Darcynin is a small bacterial protein, and here it is the target of a 93-residue helical minibinder.

The target sequence is: MSEPAPSQNITVFMLIKTTPAWLALPPKARFAFFDAHVRPLLAARPQVRLRYFDAEFYTARCTDVMMWETSDQSAYRAIVEELRETLFWDHYFQIVEIVPAVEDAYADHYDQDRIA

The starting binder is: SLQEEFEARLEERRQQLVARMREIVAGASRPELIERVAQRVVNRHVGRMREAGGDMEALEAIFAEGMRTLAEVEKQAEELKALEEERAEEAGQ

Folding the sequences together gives this model.
């Protein structure tokens, strides 16, 4: 049959670091920026889930981790394309690293219980 | 020909997106920063217009979307400029 198999879930960890430009904003302006220019990108593609984590207490490498989860990689890429068209990307936040991963692929391959 | 008409319209719309970007950048307090962001918008929408493959209705819809997205870039540029002016006024007080 010609129906494609469902896409495998992917988790993407985007490590980001606040810049002096972001830190110079008062908190009200920081929240307003996310509400106006970031949140709508997520709302447009609800099949991509974002979890946002504070990391500054544990490492100097990054200040935040954005964990993206989806089975629709093209939707994830569309969000990133549009995010790169805002001041988020390379002005308010430095993109330190992007780490794609597949949850428990080893256990799934051998039909074994997942580690977690 | 119909392909020649499509390509002429594509070039016209591309030039309009570039002109709008240059207008936004010229008014910006941080022109190099805003140009980088606006250029990403122009590049993406021009690419999508080229992929429309002779479909004039699709071309016009993508152009309109590009113009709206450039307006969002302009809004961010204006927000940044206003914040910088507010801080400069407070420092001058």
């Amino acid at each position: 049959m010609s129906e494609p198999a469902p896409s495998q879930n992917i988790t993407v960890f985007m490590l980001i670091k606040t810049t002096p430009a972001w830190l110079a904003l008062p908190p009200k302006a920081r929240f307003a920026f996310f509400d106006a220019h970031v949140r709508p990108l997520l709302a447009a593609r609800p099949q991509v889930r974002l979890r946002y984590f504070d990391a500054e207490f544990y490492t100097a490498r990054c200040t935040d981790v954005m964990m993206w989860e989806t089975s629709d990689q093209s939707a994830y890429r569309a969000i990133v394309e549009e995010l790169r068209e805002t001041l988020f990307w390379d002005h308010y936040f430095q993109i330190v690293e992007i780490v794609p991963a597949v949850e428990d692929a080893y256990a799934d391959h051998y039909d074994q219980d997942r580690i977690a | 020909s119909l392909q020649e008409e499509f390509e002429a319209r594509l070039e016209e719309r591309r030039q309009q997106l570039v002109a709008r970007m240059r207008e936004i950048v010229a008014g910006a307090s941080r022109p190099e920063l805003i140009e980088r962001v606006a250029q990403r918008v122009v590049n993406r929408h021009v690419g999508r217009m080229r992929e429309a493959g002779g479909d004039m209705e699709a071309l016009e819809a993508i152009f309109a979307e590009g113009m709206r997205t450039l307006a969002e870039v302009e809004k961010q540029a204006e927000e940044l400029k206003a914040l910088e002016e507010e801080r400069a006024e407070e420092a001058g007080q």

The site on Darcynin combines helices and loops. One helical stretch presents the acidic Glu81, Glu82 and Glu85 along with Arg84, then leads into a loop carrying Thr86, Leu87, Trp89, Asp90, His91 and Tyr92. From earlier in the target chain come Ala24, Leu25, Phe33 and His37. The binder meets this surface with its second and third helices.

All the structures and binding outcomes here are computational estimates, and none has been measured. Each mutant is made from the working design, meaning the best one so far, and compared with it.

Q: What does L83H+E90A do? On the binder's third helix, Leu83 only grazes the target's Leu25 and Ala29, while Glu90 has no lasting contact with Darcynin.

A: The pair is predicted to strengthen binding, and both swaps enter the working design. His83 rests against the target's Leu25 and hydrogen bonds to the backbone of Ala24, while Ala90 stays unengaged. Histidine offers both a flat ring and polar nitrogens, which plausibly suits a leucine beside an accessible backbone. Still, neither swap is tried alone, so the credit cannot be divided.

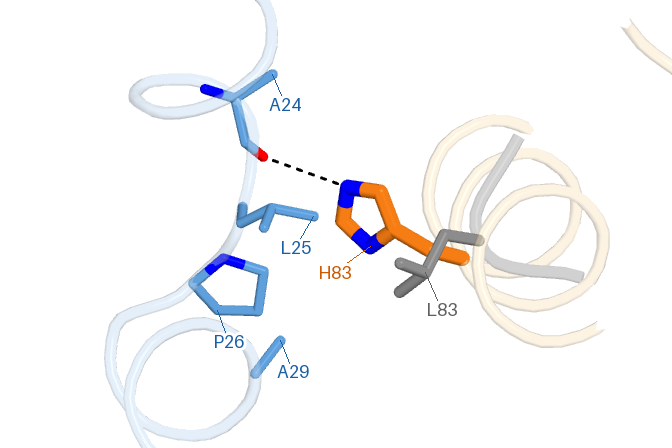
L83H beside the target's Ala24, Leu25, Pro26 and Ala29, with the old side chain in gray, the new one in orange and target residues in blue. The close-ups each come from a single predicted structure, whose polar contacts are dashed; the description keeps to bonds found in a majority of the models.

Q: How does V46A fare? Val46 lies on the binder's second helix and makes no consistent contact with the target.

A: Predicted binding is essentially unchanged, and the working design keeps valine. Alanine does not engage Darcynin either, so trimming this side chain probably leaves the interface with nothing to gain or lose.

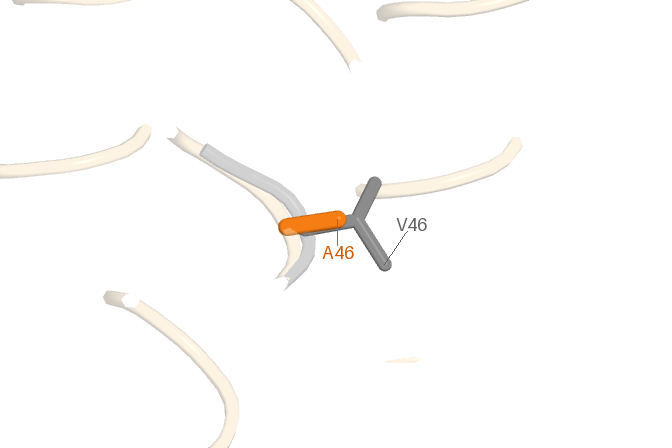
V46A, with no target residue near enough to be drawn.

Q: What about R44Y? Arg44, on the binder's second helix, lies against the target's Glu81 and forms a salt bridge with Glu85.

A: The mutant scores far below the working design and is set aside. It has no reliably predicted position on the target, so its contacts cannot be read. The likely trouble is that tyrosine puts a bulky, neutral ring where a flexible, positive side chain meets an acidic patch.

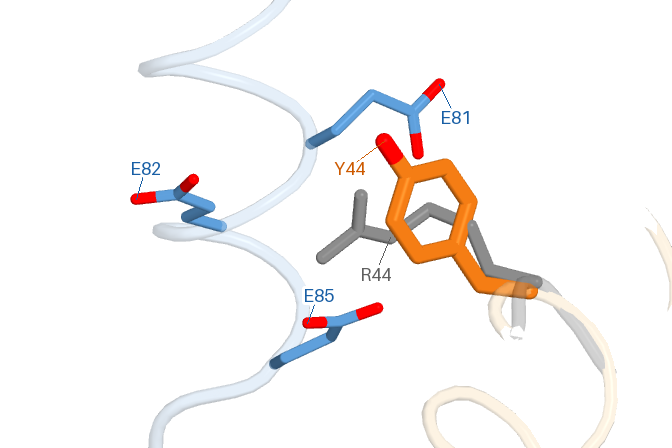
R44Y laid onto the working design's pose, near the target's Glu81, Glu82 and Glu85.

Q: What happens with V73Y+R87Y, both on the binder's third helix? Val73 brushes the target's Glu85, and Arg87 rests on the target's Ala24.

A: The modelled interface deteriorates sharply, and neither swap is kept. No dependable bound arrangement emerges. A tyrosine at binder position 73 may crowd the area around the target's Glu85, or one at 87 may fit poorly against Ala24, but this mutant cannot distinguish the two.

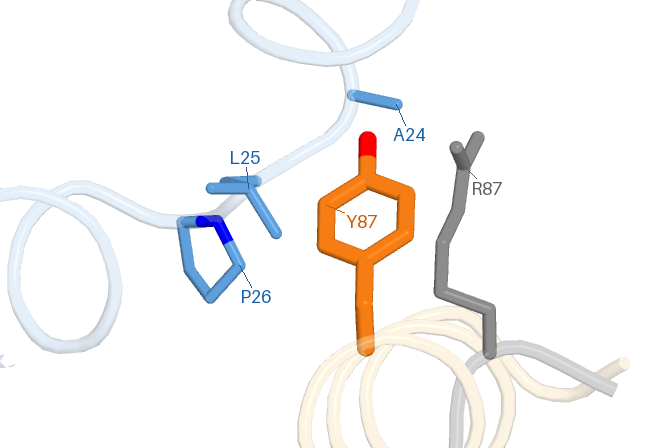
R87Y with the target's Ala24, Leu25 and Pro26.

Q: Where does I34L+E79Q lead? Ile34, on the binder's second helix, lightly touches the target's Leu87. Glu79, on the third, leans on the target's His37 and hydrogen bonds to it.

A: Predicted binding is greatly reduced, so the working design stands. Leu34 only skims the target's Leu87 and His91, Gln79 no longer holds His37, and the binder's Leu33 loses its packing against Leu87. New contacts appear, from binder Arg30 to target Ala21, binder Arg40 to the target's Trp89 backbone, and binder Arg44 to target Glu85, but they do not compensate. Removing the charge beside His37 or reshaping the side chain next to Leu33 could be responsible. Swaps that look conservative can still rearrange an interface.

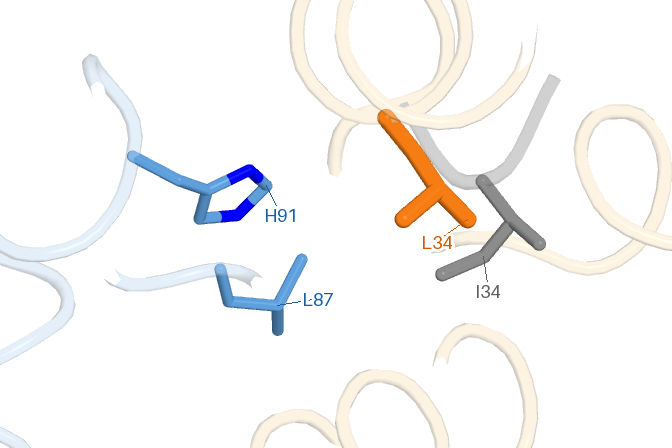
I34L with the target's Leu87 and His91.

Q: How does Q76N+E79A compare? On the binder's third helix, Gln76 nestles among the target's Phe33, His37, Thr86 and Leu87 and hydrogen bonds to the Leu87 backbone. The binder's Glu79 packs against His37 and hydrogen bonds to it.

A: This pair is computed to be strongly unfavorable and is dropped. The binder can no longer be placed with confidence. Asparagine keeps glutamine's amide but is one carbon shorter, so it may fail to reach the target backbone, and alanine's side chain cannot hydrogen bond at all. Either loss, or both, could explain the result.

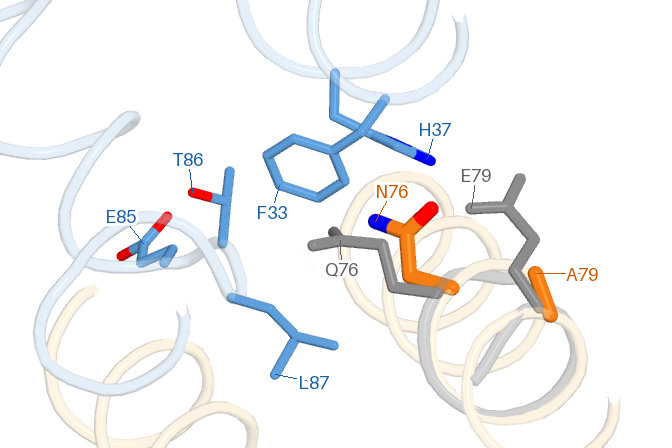
Q76N+E79A laid onto the working design's pose, with the target's Phe33, His37, Glu85, Thr86 and Leu87.

Q: What is the effect of L33K? Leu33, on the binder's second helix, sits against Leu87 and His91 in the target's loop.

A: The swap is predicted to weaken binding severely, and leucine stays. The modelled complex is too uncertain to show where the lysine goes. A leucine and a histidine ring make a natural resting place for a branched, nonpolar side chain, and tucking a charge there is probably costly.

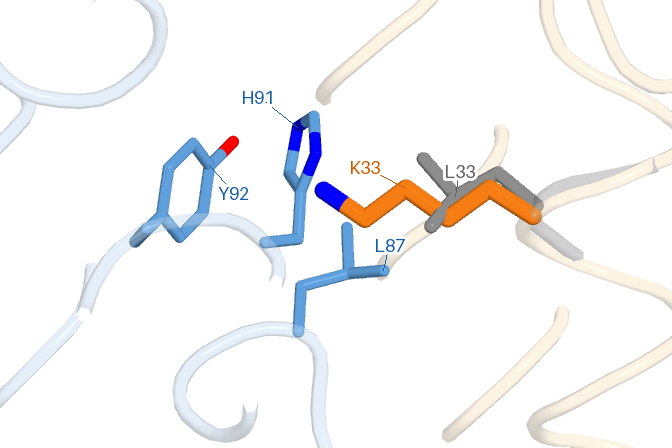
L33K laid onto the working design's pose, beside the target's Leu87, His91 and Tyr92.

Q: What comes of R40H+Q76S? Arg40, on the binder's second helix, forms a salt bridge with the target's Asp90. It also lies along the target's Arg84, despite their like charges, and hydrogen bonds to that residue's backbone. The binder's Gln76 touches the target's Phe33, His37, Thr86 and Leu87, bonding to the Leu87 backbone.

A: The mutant scores far below the working design and goes no further. It yields no trustworthy binding geometry. Both replacements are shorter than the originals, so lost reach is a reasonable guess, though this pair alone cannot say which matters more.

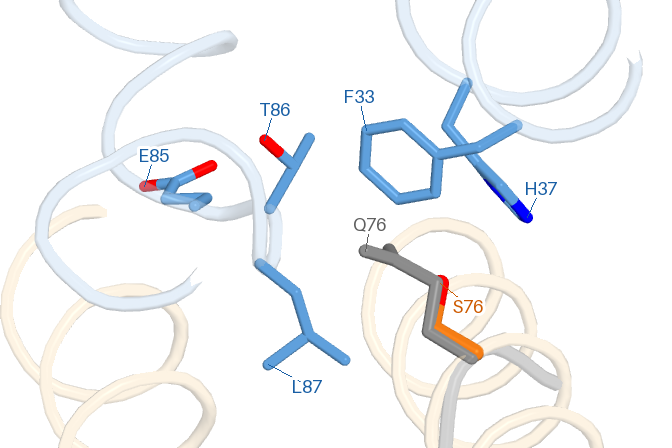
Q76S laid onto the working design's pose, with the target's Phe33, His37, Glu85, Thr86 and Leu87.

Q: And V41P? Val41 sits within the binder's second helix, against the target's Glu85.

A: Predicted binding is reduced, and valine is retained. Proline still rests on Glu85, so the contacts do not explain the drop. The cost may lie in the helix itself, since proline lacks the backbone amide hydrogen that helical hydrogen bonding uses.

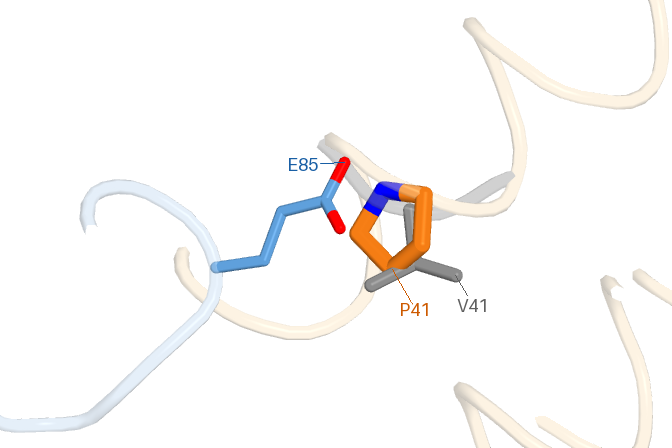
V41P next to the target's Glu85.

Q: How does R44K turn out? The binder's Arg44 meets the target's Glu81 and pairs its charge with Glu85.

A: The modelled interface deteriorates greatly, and arginine remains. No convincing placement of the binder is found. Lysine is also positive, which suggests that charge alone is insufficient here. Arginine's longer reach and broad, hydrogen-bonding guanidinium group are features that both lysine and tyrosine lack.

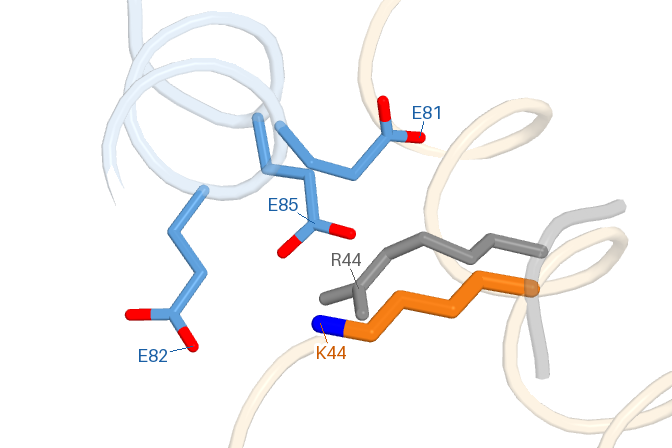
R44K with the target's Glu81, Glu82 and Glu85.

Q: What does R40H do by itself? The binder's Arg40 engages both the side chain and backbone of the target's Arg84, and bridges to Asp90.

A: On its own, the swap is computed to be highly unfavorable, and it is not adopted. The bound position is again uncertain. Histidine is shorter and mostly neutral, so it probably cannot span the same partners. This swap is enough to produce a large loss without Q76S, whose separate effect remains unknown.

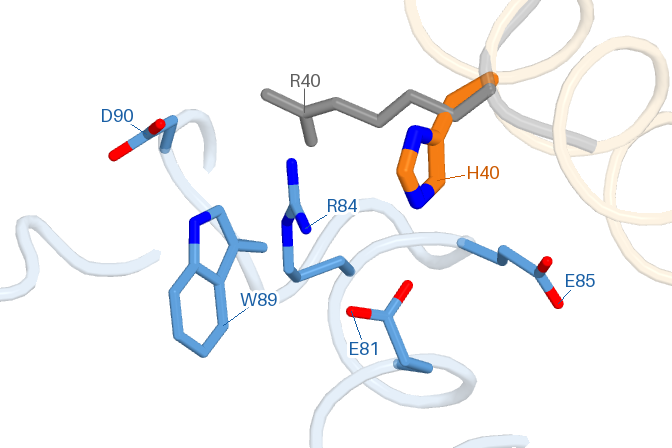
R40H among the target's Glu81, Arg84, Glu85, Trp89 and Asp90.

Q: What follows from V41Y? The binder's Val41 touches the target's Glu85, as do its helical neighbors Val37 and Arg44.

A: Predicted binding is sharply reduced, leaving the working design as it is. There is no reliable complex to inspect, but tyrosine may simply be too large for this spot. Taken with the proline result, that points to a compact side chain that leaves the helix intact.

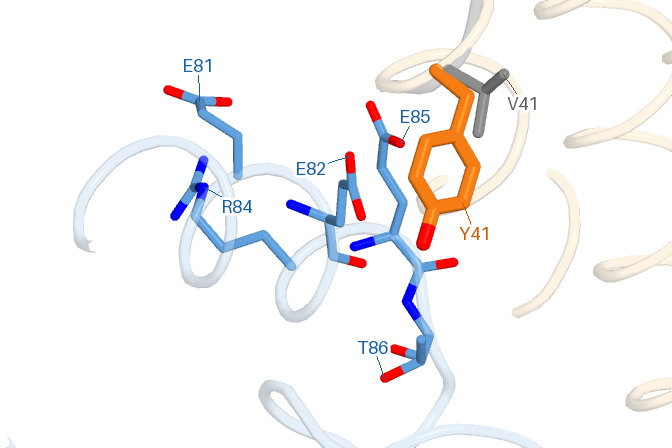
V41Y laid onto the working design's pose, near the target's Glu81, Glu82, Arg84, Glu85 and Thr86.

Q: What happens with E72R? Glu72, on the binder's third helix, makes only glancing contact with the target's His37.

A: The mutant scores above the working design and replaces it, adding E72R to L83H+E90A. Arg72 also just grazes His37, so direct contacts do not account for the gain. One possibility is longer-range electrostatics, since turning a negative charge positive could suit a site rich in acidic residues.

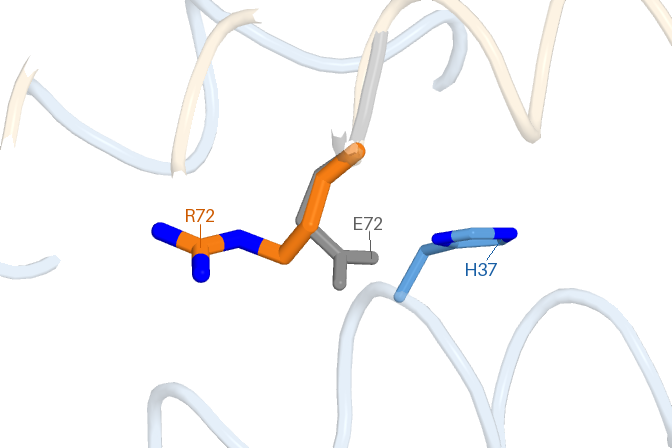
E72R beside the target's His37.

Q: How does V46A behave with Arg72 now in the binder? Val46 still has no persistent partner on the target.

A: It scores about level with the working design and is not carried forward. Ala46 again forms no lasting contact, which supports the idea that this binder position contributes little to the interface.

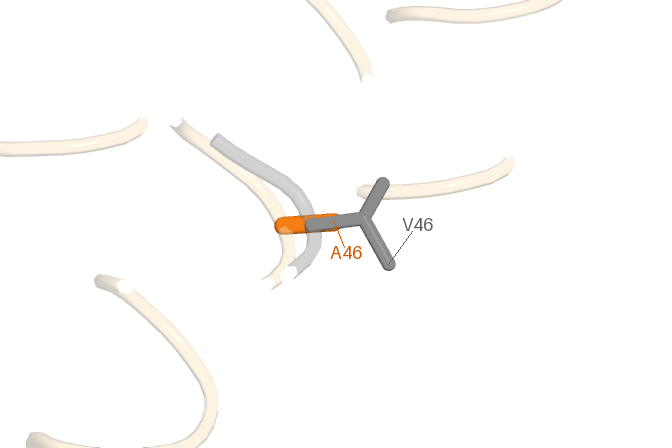
V46A, with no target residue close enough to show.

Q: What about R44M+K75E? The binder's Arg44 contacts the target's Glu81 and Glu85, while Lys75, on the third helix, lies against the target's His37.

A: Together the swaps are predicted to weaken binding substantially, and both are discarded. Met44 only brushes Glu81 and Glu85, with no salt bridge, and Glu75 scarcely reaches His37. Elsewhere, binder Val37 loses its packing against target Thr86, and binder Arg40 loses its salt bridge to target Asp90. Making the binder more negative plausibly works against this acidic site. That fits the other losses at position 44, although K75E may contribute too.

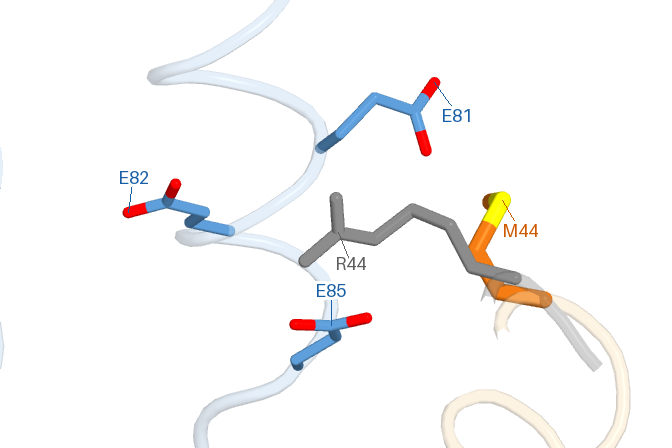
R44M with the target's Glu81, Glu82 and Glu85.

Q: Where does T69S land? Thr69, on the binder's third helix, has only marginal contact with the target's Glu85.

A: The swap is computed to be roughly neutral, and threonine stays. Serine touches Glu85 just as lightly, suggesting that threonine's extra methyl group does little here.

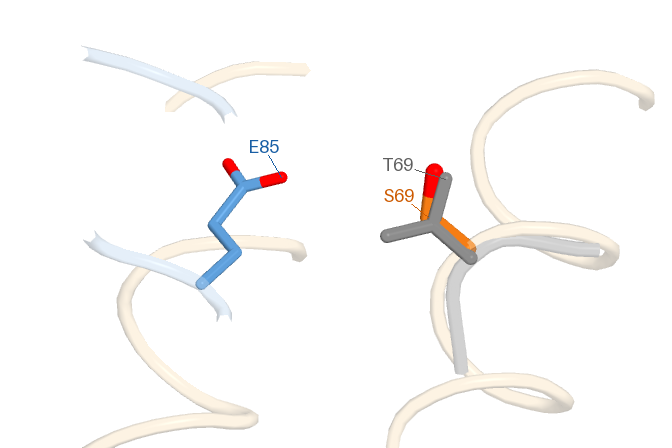
T69S near the target's Glu85.

Q: What does V37N do? Val37, on the binder's second helix, rests against the target's Glu85 and Thr86.

A: Predicted binding is about the same, so the working design keeps valine. Asn37 holds on to Glu85 but lets go of Thr86. The binder's Arg36 gains a hydrogen bond to the target's Trp89 backbone, its Arg44 gains packing and a salt bridge with target Glu82, and its Glu65 no longer sits close to that like charge. In exchange, binder Arg40 loses its bridge to target Asp90, and binder Gln76 loses contact with target Phe33. These gains and losses may roughly cancel.

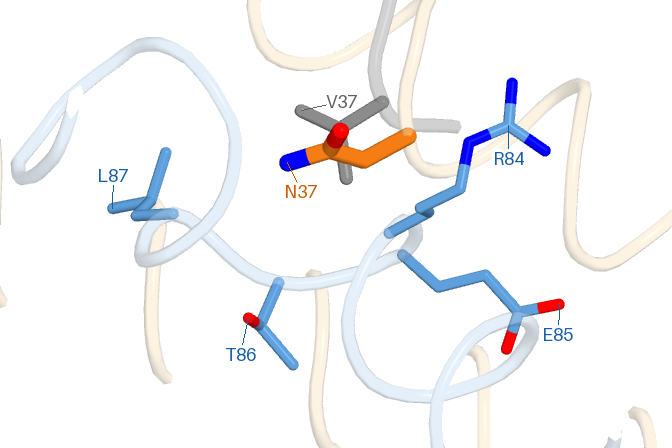
V37N with the target's Arg84, Glu85, Thr86 and Leu87.

The best design overall carries E72R+L83H+E90A. It scores far above the starting binder, and its interface is predicted with confidence.

Its sequence is: SLQEEFEARLEERRQQLVARMREIVAGASRPELIERVAQRVVNRHVGRMREAGGDMEALEAIFAEGMRTLARVEKQAEELKAHEEERAEAAGQ

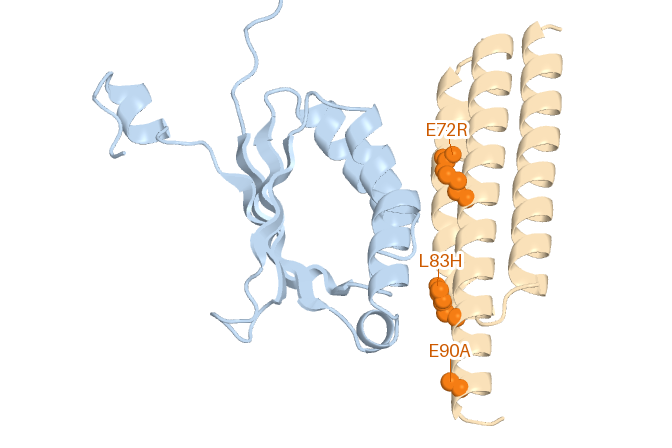
The whole final complex, with the target in pale blue, the binder in pale orange and the side chains changed by E72R+L83H+E90A as orange spheres.

For a binder to this face of Darcynin, the predictions favor arginines at binder positions 40 and 44, the first reaching the target's Arg84 backbone and Asp90, the second its Glu81 and Glu85. They also favor a nonpolar leucine at 33, against the target's Leu87 and His91, and a compact valine at 41. On the third helix, Gln76 and Glu79 supply hydrogen bonds to the target's Leu87 backbone and His37 and look worth keeping, though the evidence comes only from paired swaps.

The predicted gains lie around the edge of that core: arginine at binder position 72, and histidine at 83 together with alanine at 90. In the final model His83 still rests on the target's Leu25, although its hydrogen bond to Ala24 no longer appears. V37N, V46A and T69S are tolerated without clear benefit. The predictions argue against replacing either central arginine, even with lysine at 44, against putting a charge such as lysine at 33, and against proline or a bulky ring at 41.